Interviewer: The target is the flagellar protein FliT from Gammaproteobacteria: MPSRQQHWEAIVALSRRMQSLAREGQWDEVTALELQRRNDMEAFFSRQVTADEAEFIAEGIREVMDLDRETMVRCAAAREETGKQAGVVHQGRRMEAAYNGNR

The starting nanobody, numbered sequentially like the target, is: QVQLVETGGGLVQPGGSLRLSCAASGFTFSDYYMGWARQVPGKGLEWVSYIFNKYLIVYQDSVKGRFTISRDNAKSTVYLQMNSLKPEDTAVYYCATSKRLSLNVEAIDSWGQGTQVTVSS

Folding the sequences together gives this model.
């Protein structure tokens, strides 16, 4: 039904919705959309990437990474204000472990 | 078990170059995304580049045109050639791998120990 490019663009659109929801402070919905996007990406990338589609996929990946950077900054600020530090502390502890070579 | 070992970091002046290497073992290297992330002082972890195959290579905008990722599947090694280095590139650089493309660093399957890159005049 949808082309592979249309399927990819729908996945990228989830990130735009996440950014919009993050600006409104709707963190439960951001979390739900992140999970949906993760599942959709796993399904999409179960097939090899070919030369014909690599450019539009790479363009979308760059856009998602830019959007997610802003969303993560907003998320960290909101968690600090409410005293919830699980995401930030978790990432710091993972990097500390990786830095020490435990992986 | 998966092991990733980064080398090639160091101190370099702005405008200089470094080449990072990551030796991988314990998995079927050609089936995995390989990439580099960096821990920037005061800013946390950010991705730098991913390579899946010769067609899908992605760079963060701030390094595009200056950094080149490559992989040698016969040697199970991924490289990051860093040119035109700037002070803002100062970070601990980590080699990373995943069976699936993940844009969330928490979902990456494995990380190396990291290698320090310092760009200072």
């Amino acid at each position: 039904m949808p082309s592979r490019q249309q399927h990819w663009e729908a996945i990228v659109a989830l990130s735009r919705r996440m950014q919009s929801l993050a600006r409104e402070g709707q963190w439960d919905e951001v979390t739900a959309l992140e999970l949906q996007r993760r599942n959709d990406m796993e399904a999409f990338f179960s097939r090899q990437v070919t030369a014909d589609e690599a450019e539009f996929i790479a363009e979308g990946i760059r856009e998602v990474m830019d959007l997610d950077r802003e969303t993560m900054v907003r998320c960290a600020a909101a968690r600090e204000e409410t005293g919830k530090q699980a995401g930030v502390v978790h990432q710091g502890r993972r990097m500390e472990a990786a830095y020490n070579g435990n992986r | 078990q998966v092991q990733l070992v980064e080398t090639g970091g160091g101190l370099v002046q702005p405008g200089g170059s470094l080449r990072l290497s990551c030796a991988a073992s314990g998995f079927t290297f050609s089936d995995y995304y390989m990439g580099w992330a960096r821990q920037v002082p005061g800013k946390g972890l950010e991705w730098v580049s991913y390579i899946f195959n010769k067609y899908l290579i992605v760079y963060q905008d701030s390094v595009k045109g200056r950094f080149t990722i490559s992989r040698d599947n016969a040697k199970s090694t991924v490289y990051l050639q860093m040119n035109s280095l700037k002070p803002e590139d100062t970070a601990v650089y980590y080699c990373a791998t995943s069976k699936r493309l993940s844009l969330n660093v928490e979902a990456i399957d494995s990380w190396g120990q990291g290698t320090q890159v310092t760009v200072s005049s």

Designer: Every structure and binding effect here is a computed prediction, not a measurement.

Interviewer: The first step is Y33F/L103I. Would you keep that variant or drop it?

Designer: Keep it; predicted binding improves, making this the baseline. The starting nanobody has no reliable placement on FliT. Now F33 in its CDR1 loop rests against target F45, and I103 in CDR3 against target M65. Losing a hydroxyl and moving a branch may suit these nonpolar partners, but the substitutions come together, so neither gets individual credit.

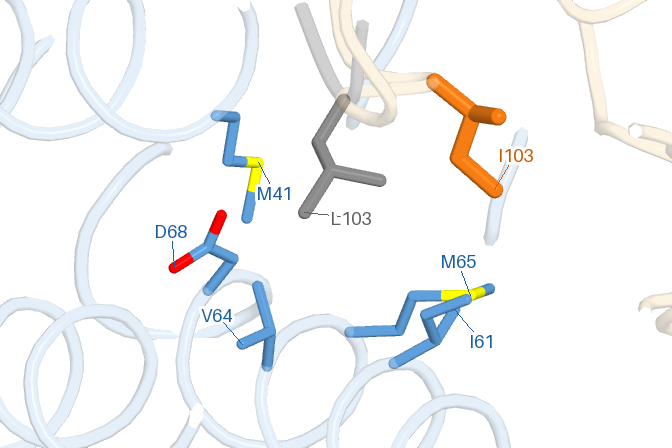
L103I is shown near target M41, I61 and M65, with the old side chain gray, the new one orange and target residues blue. These views use one predicted model apiece and draw its polar contacts as dashes; the description keeps to bonds found in a majority of the models.

Interviewer: Does L56I/Y59G/R100L make the nanobody a weaker binder?

Designer: Yes, it is predicted to be weaker, so the baseline stays. In CDR2, L56 ordinarily nestles among target F45, V49, I57, A58 and I61, while Y59's backbone hydrogen-bonds to target R62. In CDR3, R100 lies against target R38 and E42. The variant has no dependable pose, and any of these changes could be responsible.

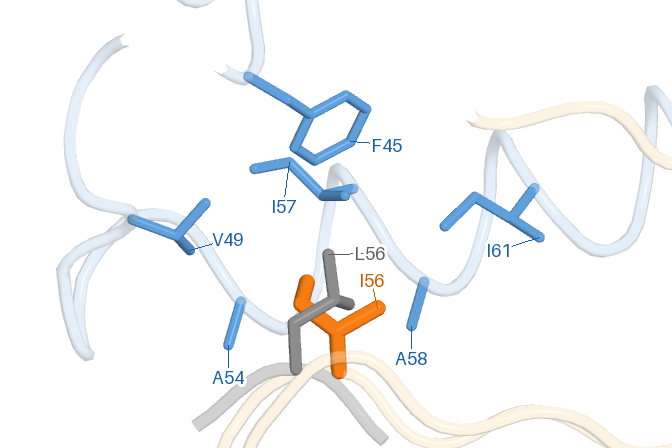
L56I is shown with target F45, V49, I57 and I61.

Interviewer: Is N53Y/L56T/D109N worse at binding than the baseline?

Designer: Yes, far worse in the prediction, with no convincing placement. The binder's N53 hydrogen-bonds to target Q48 and the backbone of V49, an arrangement bulky tyrosine is unlikely to reproduce. Threonine also puts a smaller, polar group in L56's nonpolar site. Binder D109 has no consistent contact to lose.

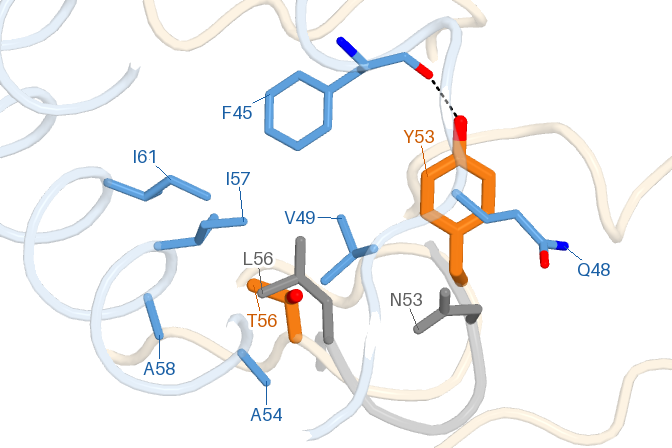
L56T and N53Y are shown with target F45, Q48, V49 and I61.

Interviewer: Should I expect L56F/V58T/Y59F to boost binding?

Designer: No, expect a steep decline, and the pose becomes uncertain. Phenylalanine may be too broad for L56's site, and threonine adds polarity where binder V58 touches target I61. Y59 bonds through its backbone, so losing its hydroxyl is a less obvious problem.

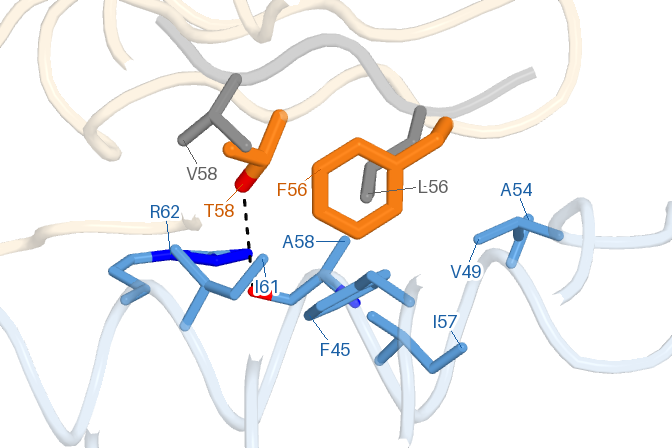
L56F and V58T are shown with target F45, V49, I61 and R62.

Interviewer: Would L56M/K99R leave the nanobody binding any differently?

Designer: Yes, much more weakly, as modelled, with no settled pose. Methionine stays hydrophobic but lacks leucine's branch. Arginine keeps the positive charge of CDR3's K99, which lies against target E42, but has a wider tip. Even this conservative pair is poorly tolerated, and the contacts don't say why.

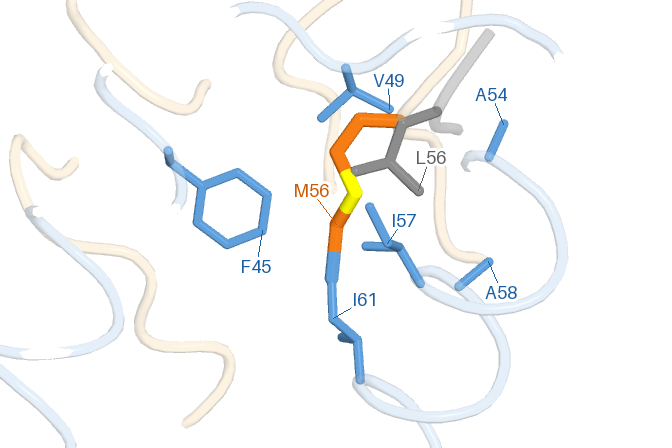
L56M is shown with target F45, V49, I57 and I61.

Interviewer: I need something at least as good as the baseline. Does F33N/L56K clear that bar?

Designer: No, its predicted binding falls far short, and its position is unresolved. Asparagine removes the binder ring that meets target F45, while lysine brings a charge into the greasy patch around L56. Either could plausibly undermine the interface.

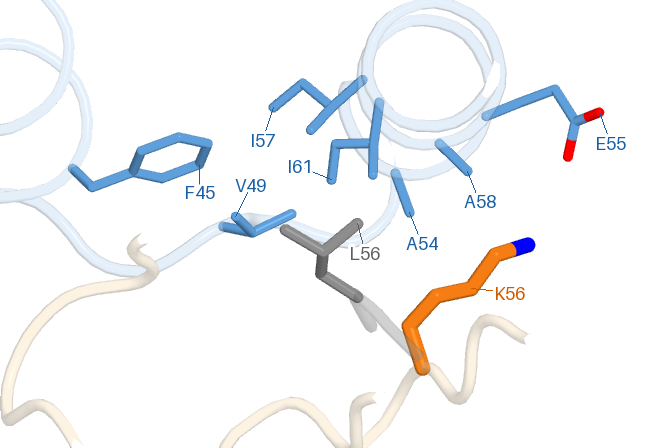
L56K is shown with target F45, V49, E55 and I61.

Interviewer: Would you keep or drop L101G?

Designer: Drop it; computed binding suffers badly. L101 in CDR3 presses against target F45 and I61, and with glycine no trustworthy pose remains. This substitution alone is enough, probably because it removes nonpolar contact, loosens the loop, or both.

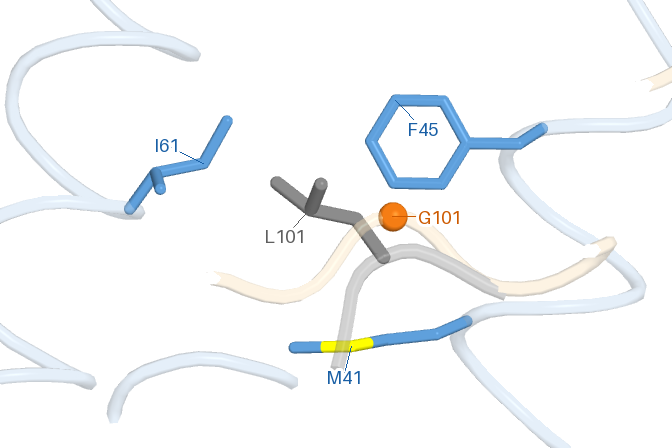
L101G is laid onto the earlier design's pose beside target M41, F45 and I61.

Interviewer: Does L56Y make it a weaker binder?

Designer: Yes, much weaker by prediction, and it no longer docks convincingly. This isolates binder position 56. Leucine fits among target F45, V49, I57, A58 and I61, where a large, flat ring with a hydroxyl apparently does not.

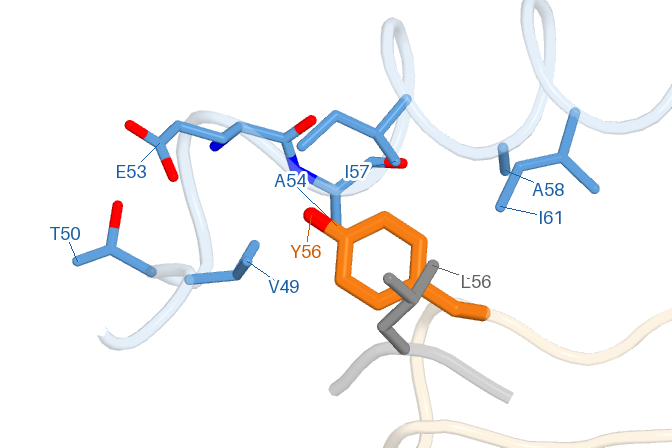
L56Y is shown with target V49, A54, I57 and I61.

Interviewer: Is N53F/L56E/E106S worse than the baseline?

Designer: Yes, modelled binding is far worse, with no clear placement. Phenylalanine cannot make N53's side-chain hydrogen bonds to the target loop at Q48 and V49, and glutamate would put a charge against L56's hydrophobic partners. E106 in CDR3 has no stable contact in the baseline, so it is the weaker suspect.

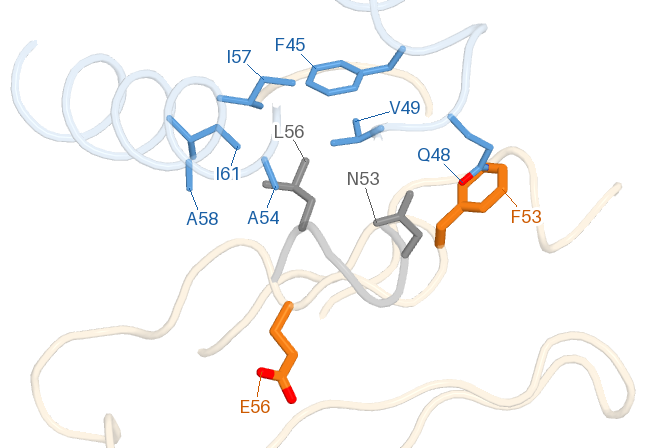
L56E and N53F are laid onto the earlier design's pose near target F45, Q48, V49 and I61.

Interviewer: Should I expect a boost from F52R/Y55W/L56I?

Designer: No, expect a large decline and an uncertain pose. All these sit in CDR2. F52 lies against target F45, Q48 and V49, where arginine would replace an aromatic surface with a charge. Y55 covers target T50 and A51, where tryptophan may be too bulky. L56 changes shape too, so the blame can't be divided.

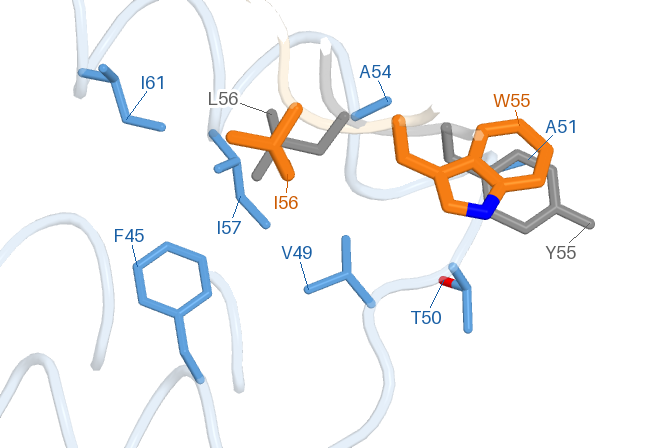
L56I and Y55W are shown with target F45, V49, T50 and A51.

Interviewer: Would L56I by itself bind any differently from the baseline?

Designer: Yes, more weakly in the prediction, though the loss is smaller than in the previous step. Isoleucine matches leucine in size and is similarly hydrophobic, yet no reliable pose survives. Its branch sits nearer the backbone, which suggests that the site around target V49, I57 and I61 selects for shape as well as greasiness.

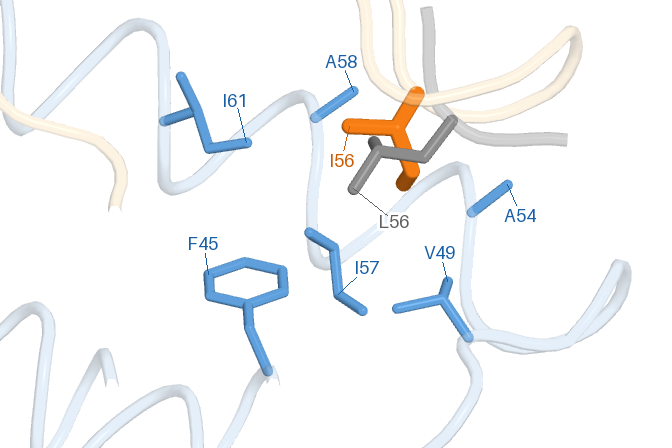
L56I is shown with target F45, V49, I57 and I61.

Interviewer: Does Y55R/V58I at least match the baseline?

Designer: No, it is predicted to fall well short, without a credible pose. Arginine replaces the binder ring lying on target T50 and A51 with a flexible, charged chain. Isoleucine enlarges the side chain facing target I61. This step alone can't separate their effects.

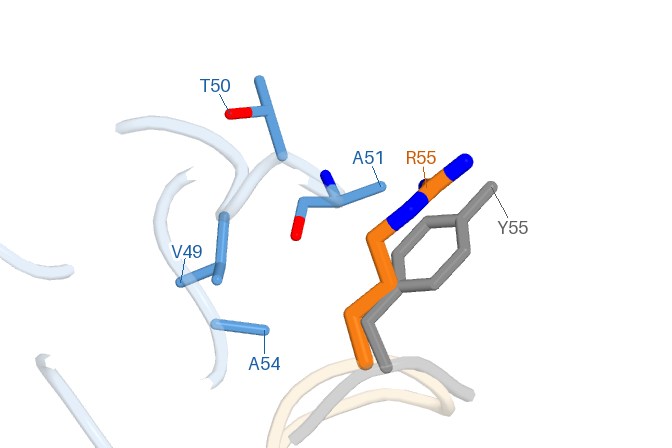
Y55R is shown with target V49, T50, A51 and A54.

Interviewer: And V58I alone: keep it or drop it?

Designer: Keep it; predicted binding improves, and this becomes the baseline. Binder I58 meets target I61 just as valine does, and the pose shifts. The extra carbon may give a snugger hydrophobic fit. It also points to Y55R as the likely problem in the previous pair.

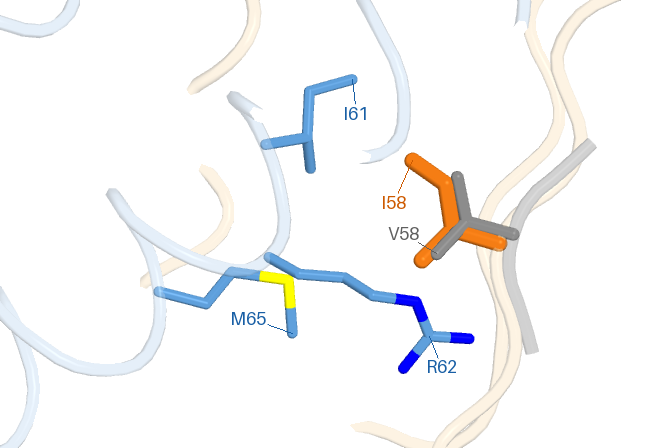
V58I is shown with target I61, R62 and M65.

Interviewer: Does Y55I weaken the binder?

Designer: Yes, greatly, according to the prediction, and the placement becomes doubtful. Isoleucine is hydrophobic, but lacks the flat face that binder Y55 lays over target T50 and A51. Since the arginine and tryptophan variants also fare poorly, albeit alongside other substitutions, tyrosine's particular shape seems to matter.

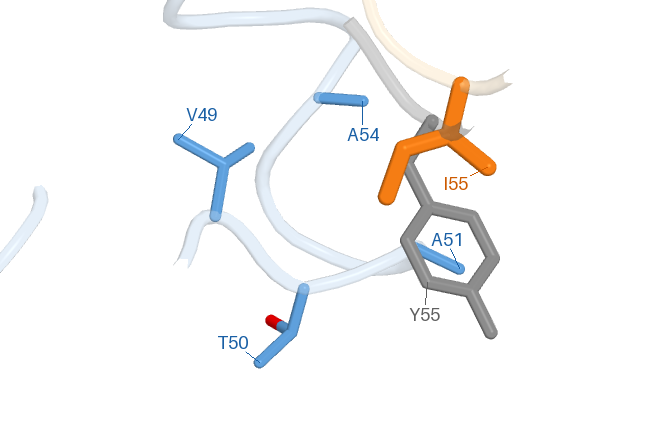
Y55I is shown with target V49, T50, A51 and A54.

Interviewer: Is L56F/N104R worse at binding than the baseline?

Designer: Yes, computed binding is far worse, with no firm pose. N104 in CDR3 only grazes target D68 and M72. Arginine might in principle pair with that aspartate, but any benefit is hidden. Given the other results at binder position 56, losing leucine is the likelier cause.

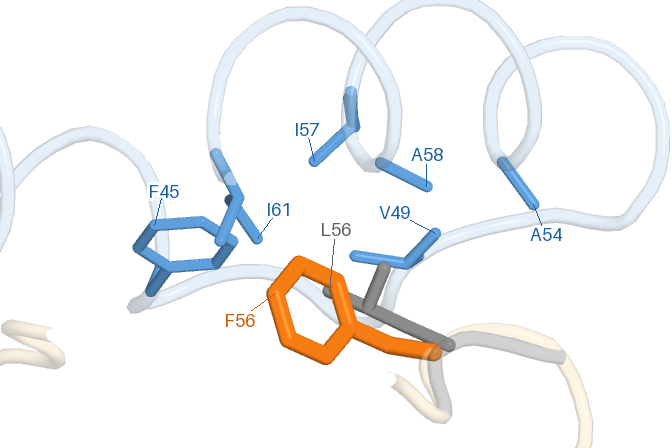
L56F is laid onto the earlier design's pose among target F45, V49, I57 and I61.

Interviewer: Should I expect L101P/E106D to boost binding?

Designer: Yes, a boost is predicted, and both substitutions join the baseline. Binder P101 keeps the contacts leucine makes in the preceding baseline, with target M41, F45 and I61. Unlike glycine, proline offers a nonpolar surface and may stiffen CDR3. Where binder E106 merely brushes target M72 and R94, D106 has a backbone hydrogen bond with R94 and rests on target M95. Either change could supply the gain.

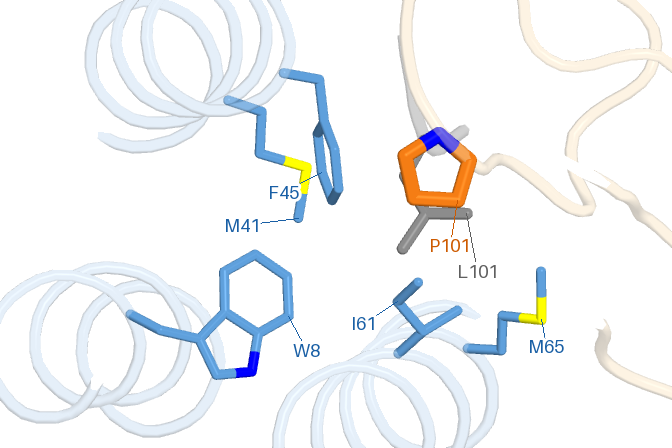
L101P is shown with target M41, F45, I61 and M65.

Interviewer: Would I58L/R100Y/D106E leave the nanobody binding any differently?

Designer: Yes, more strongly, as modelled, so it becomes the baseline. Binder R100 touches target M41 and forms a salt bridge with E42, but also sits against the like-charged R38. Y100 gives up the salt bridge, removes that likely repulsion, and spreads across R38, M41, E42 and F45. Binder L58 keeps target I61 but loses A58, and the restored E106 has no lasting contact.

The pose shifts as well. Binder Y59 regains its backbone hydrogen bond to target R62, I103 reaches target M72, and P101 lets go of target M41 and F45. Tyrosine is an appealing explanation, but no variant isolates it.

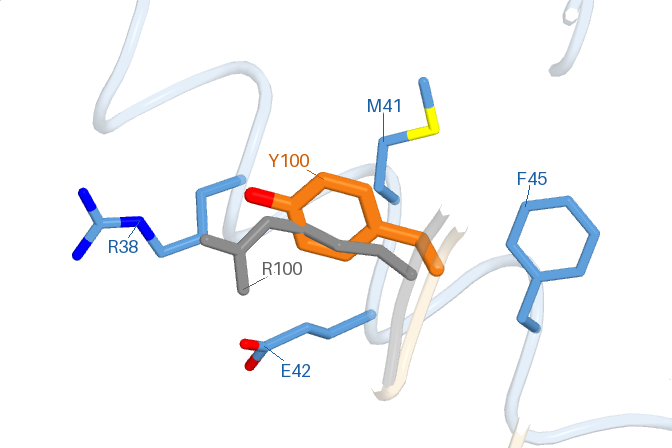
R100Y is shown with target R38, M41, E42 and F45.

Interviewer: Which design is best overall?

Designer: This last one, which carries Y33F/V58L/R100Y/L101P/L103I relative to the start. Its predicted binding is far better, and its modelled interface is confident.

Its sequence is: QVQLVETGGGLVQPGGSLRLSCAASGFTFSDYFMGWARQVPGKGLEWVSYIFNKYLILYQDSVKGRFTISRDNAKSTVYLQMNSLKPEDTAVYYCATSKYPSINVEAIDSWGQGTQVTVSS

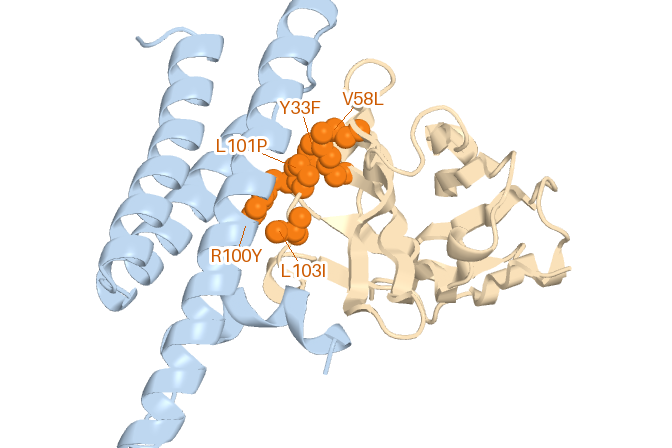
The final complex shows the target in pale blue and the binder in pale orange, with side chains that differ from the start as orange spheres.

Interviewer: So what does FliT want from a binder?

Designer: The predictions favor closely fitted nonpolar side chains across its helical face. The clearest preference is leucine at binder position 56, against target V49, I57, A58 and I61, since every variant replacing it fares worse. Target F45 is met by the binder's aromatic F33, F52 and Y100. Target I61 also takes a nonpolar residue at binder 101, with proline in the best designs, and a branched hydrophobic one larger than valine at 58. Binder I103 and Y50, with framework W47, cover target M65.

Along the target loop, the predictions favor the small hydrogen-bonding N53 at Q48 and V49, and the ring of Y55 over T50 and A51. Binder K99 stays beside target E42, and Y59's backbone bonds to target R62, though these preferences are not tested singly.

They disfavor glycine at binder 101, replacing Y55, and charge, bulk or even altered branching at 56. More tentatively, they argue against large rings at 53 and against stripping the rings from 33 or 52.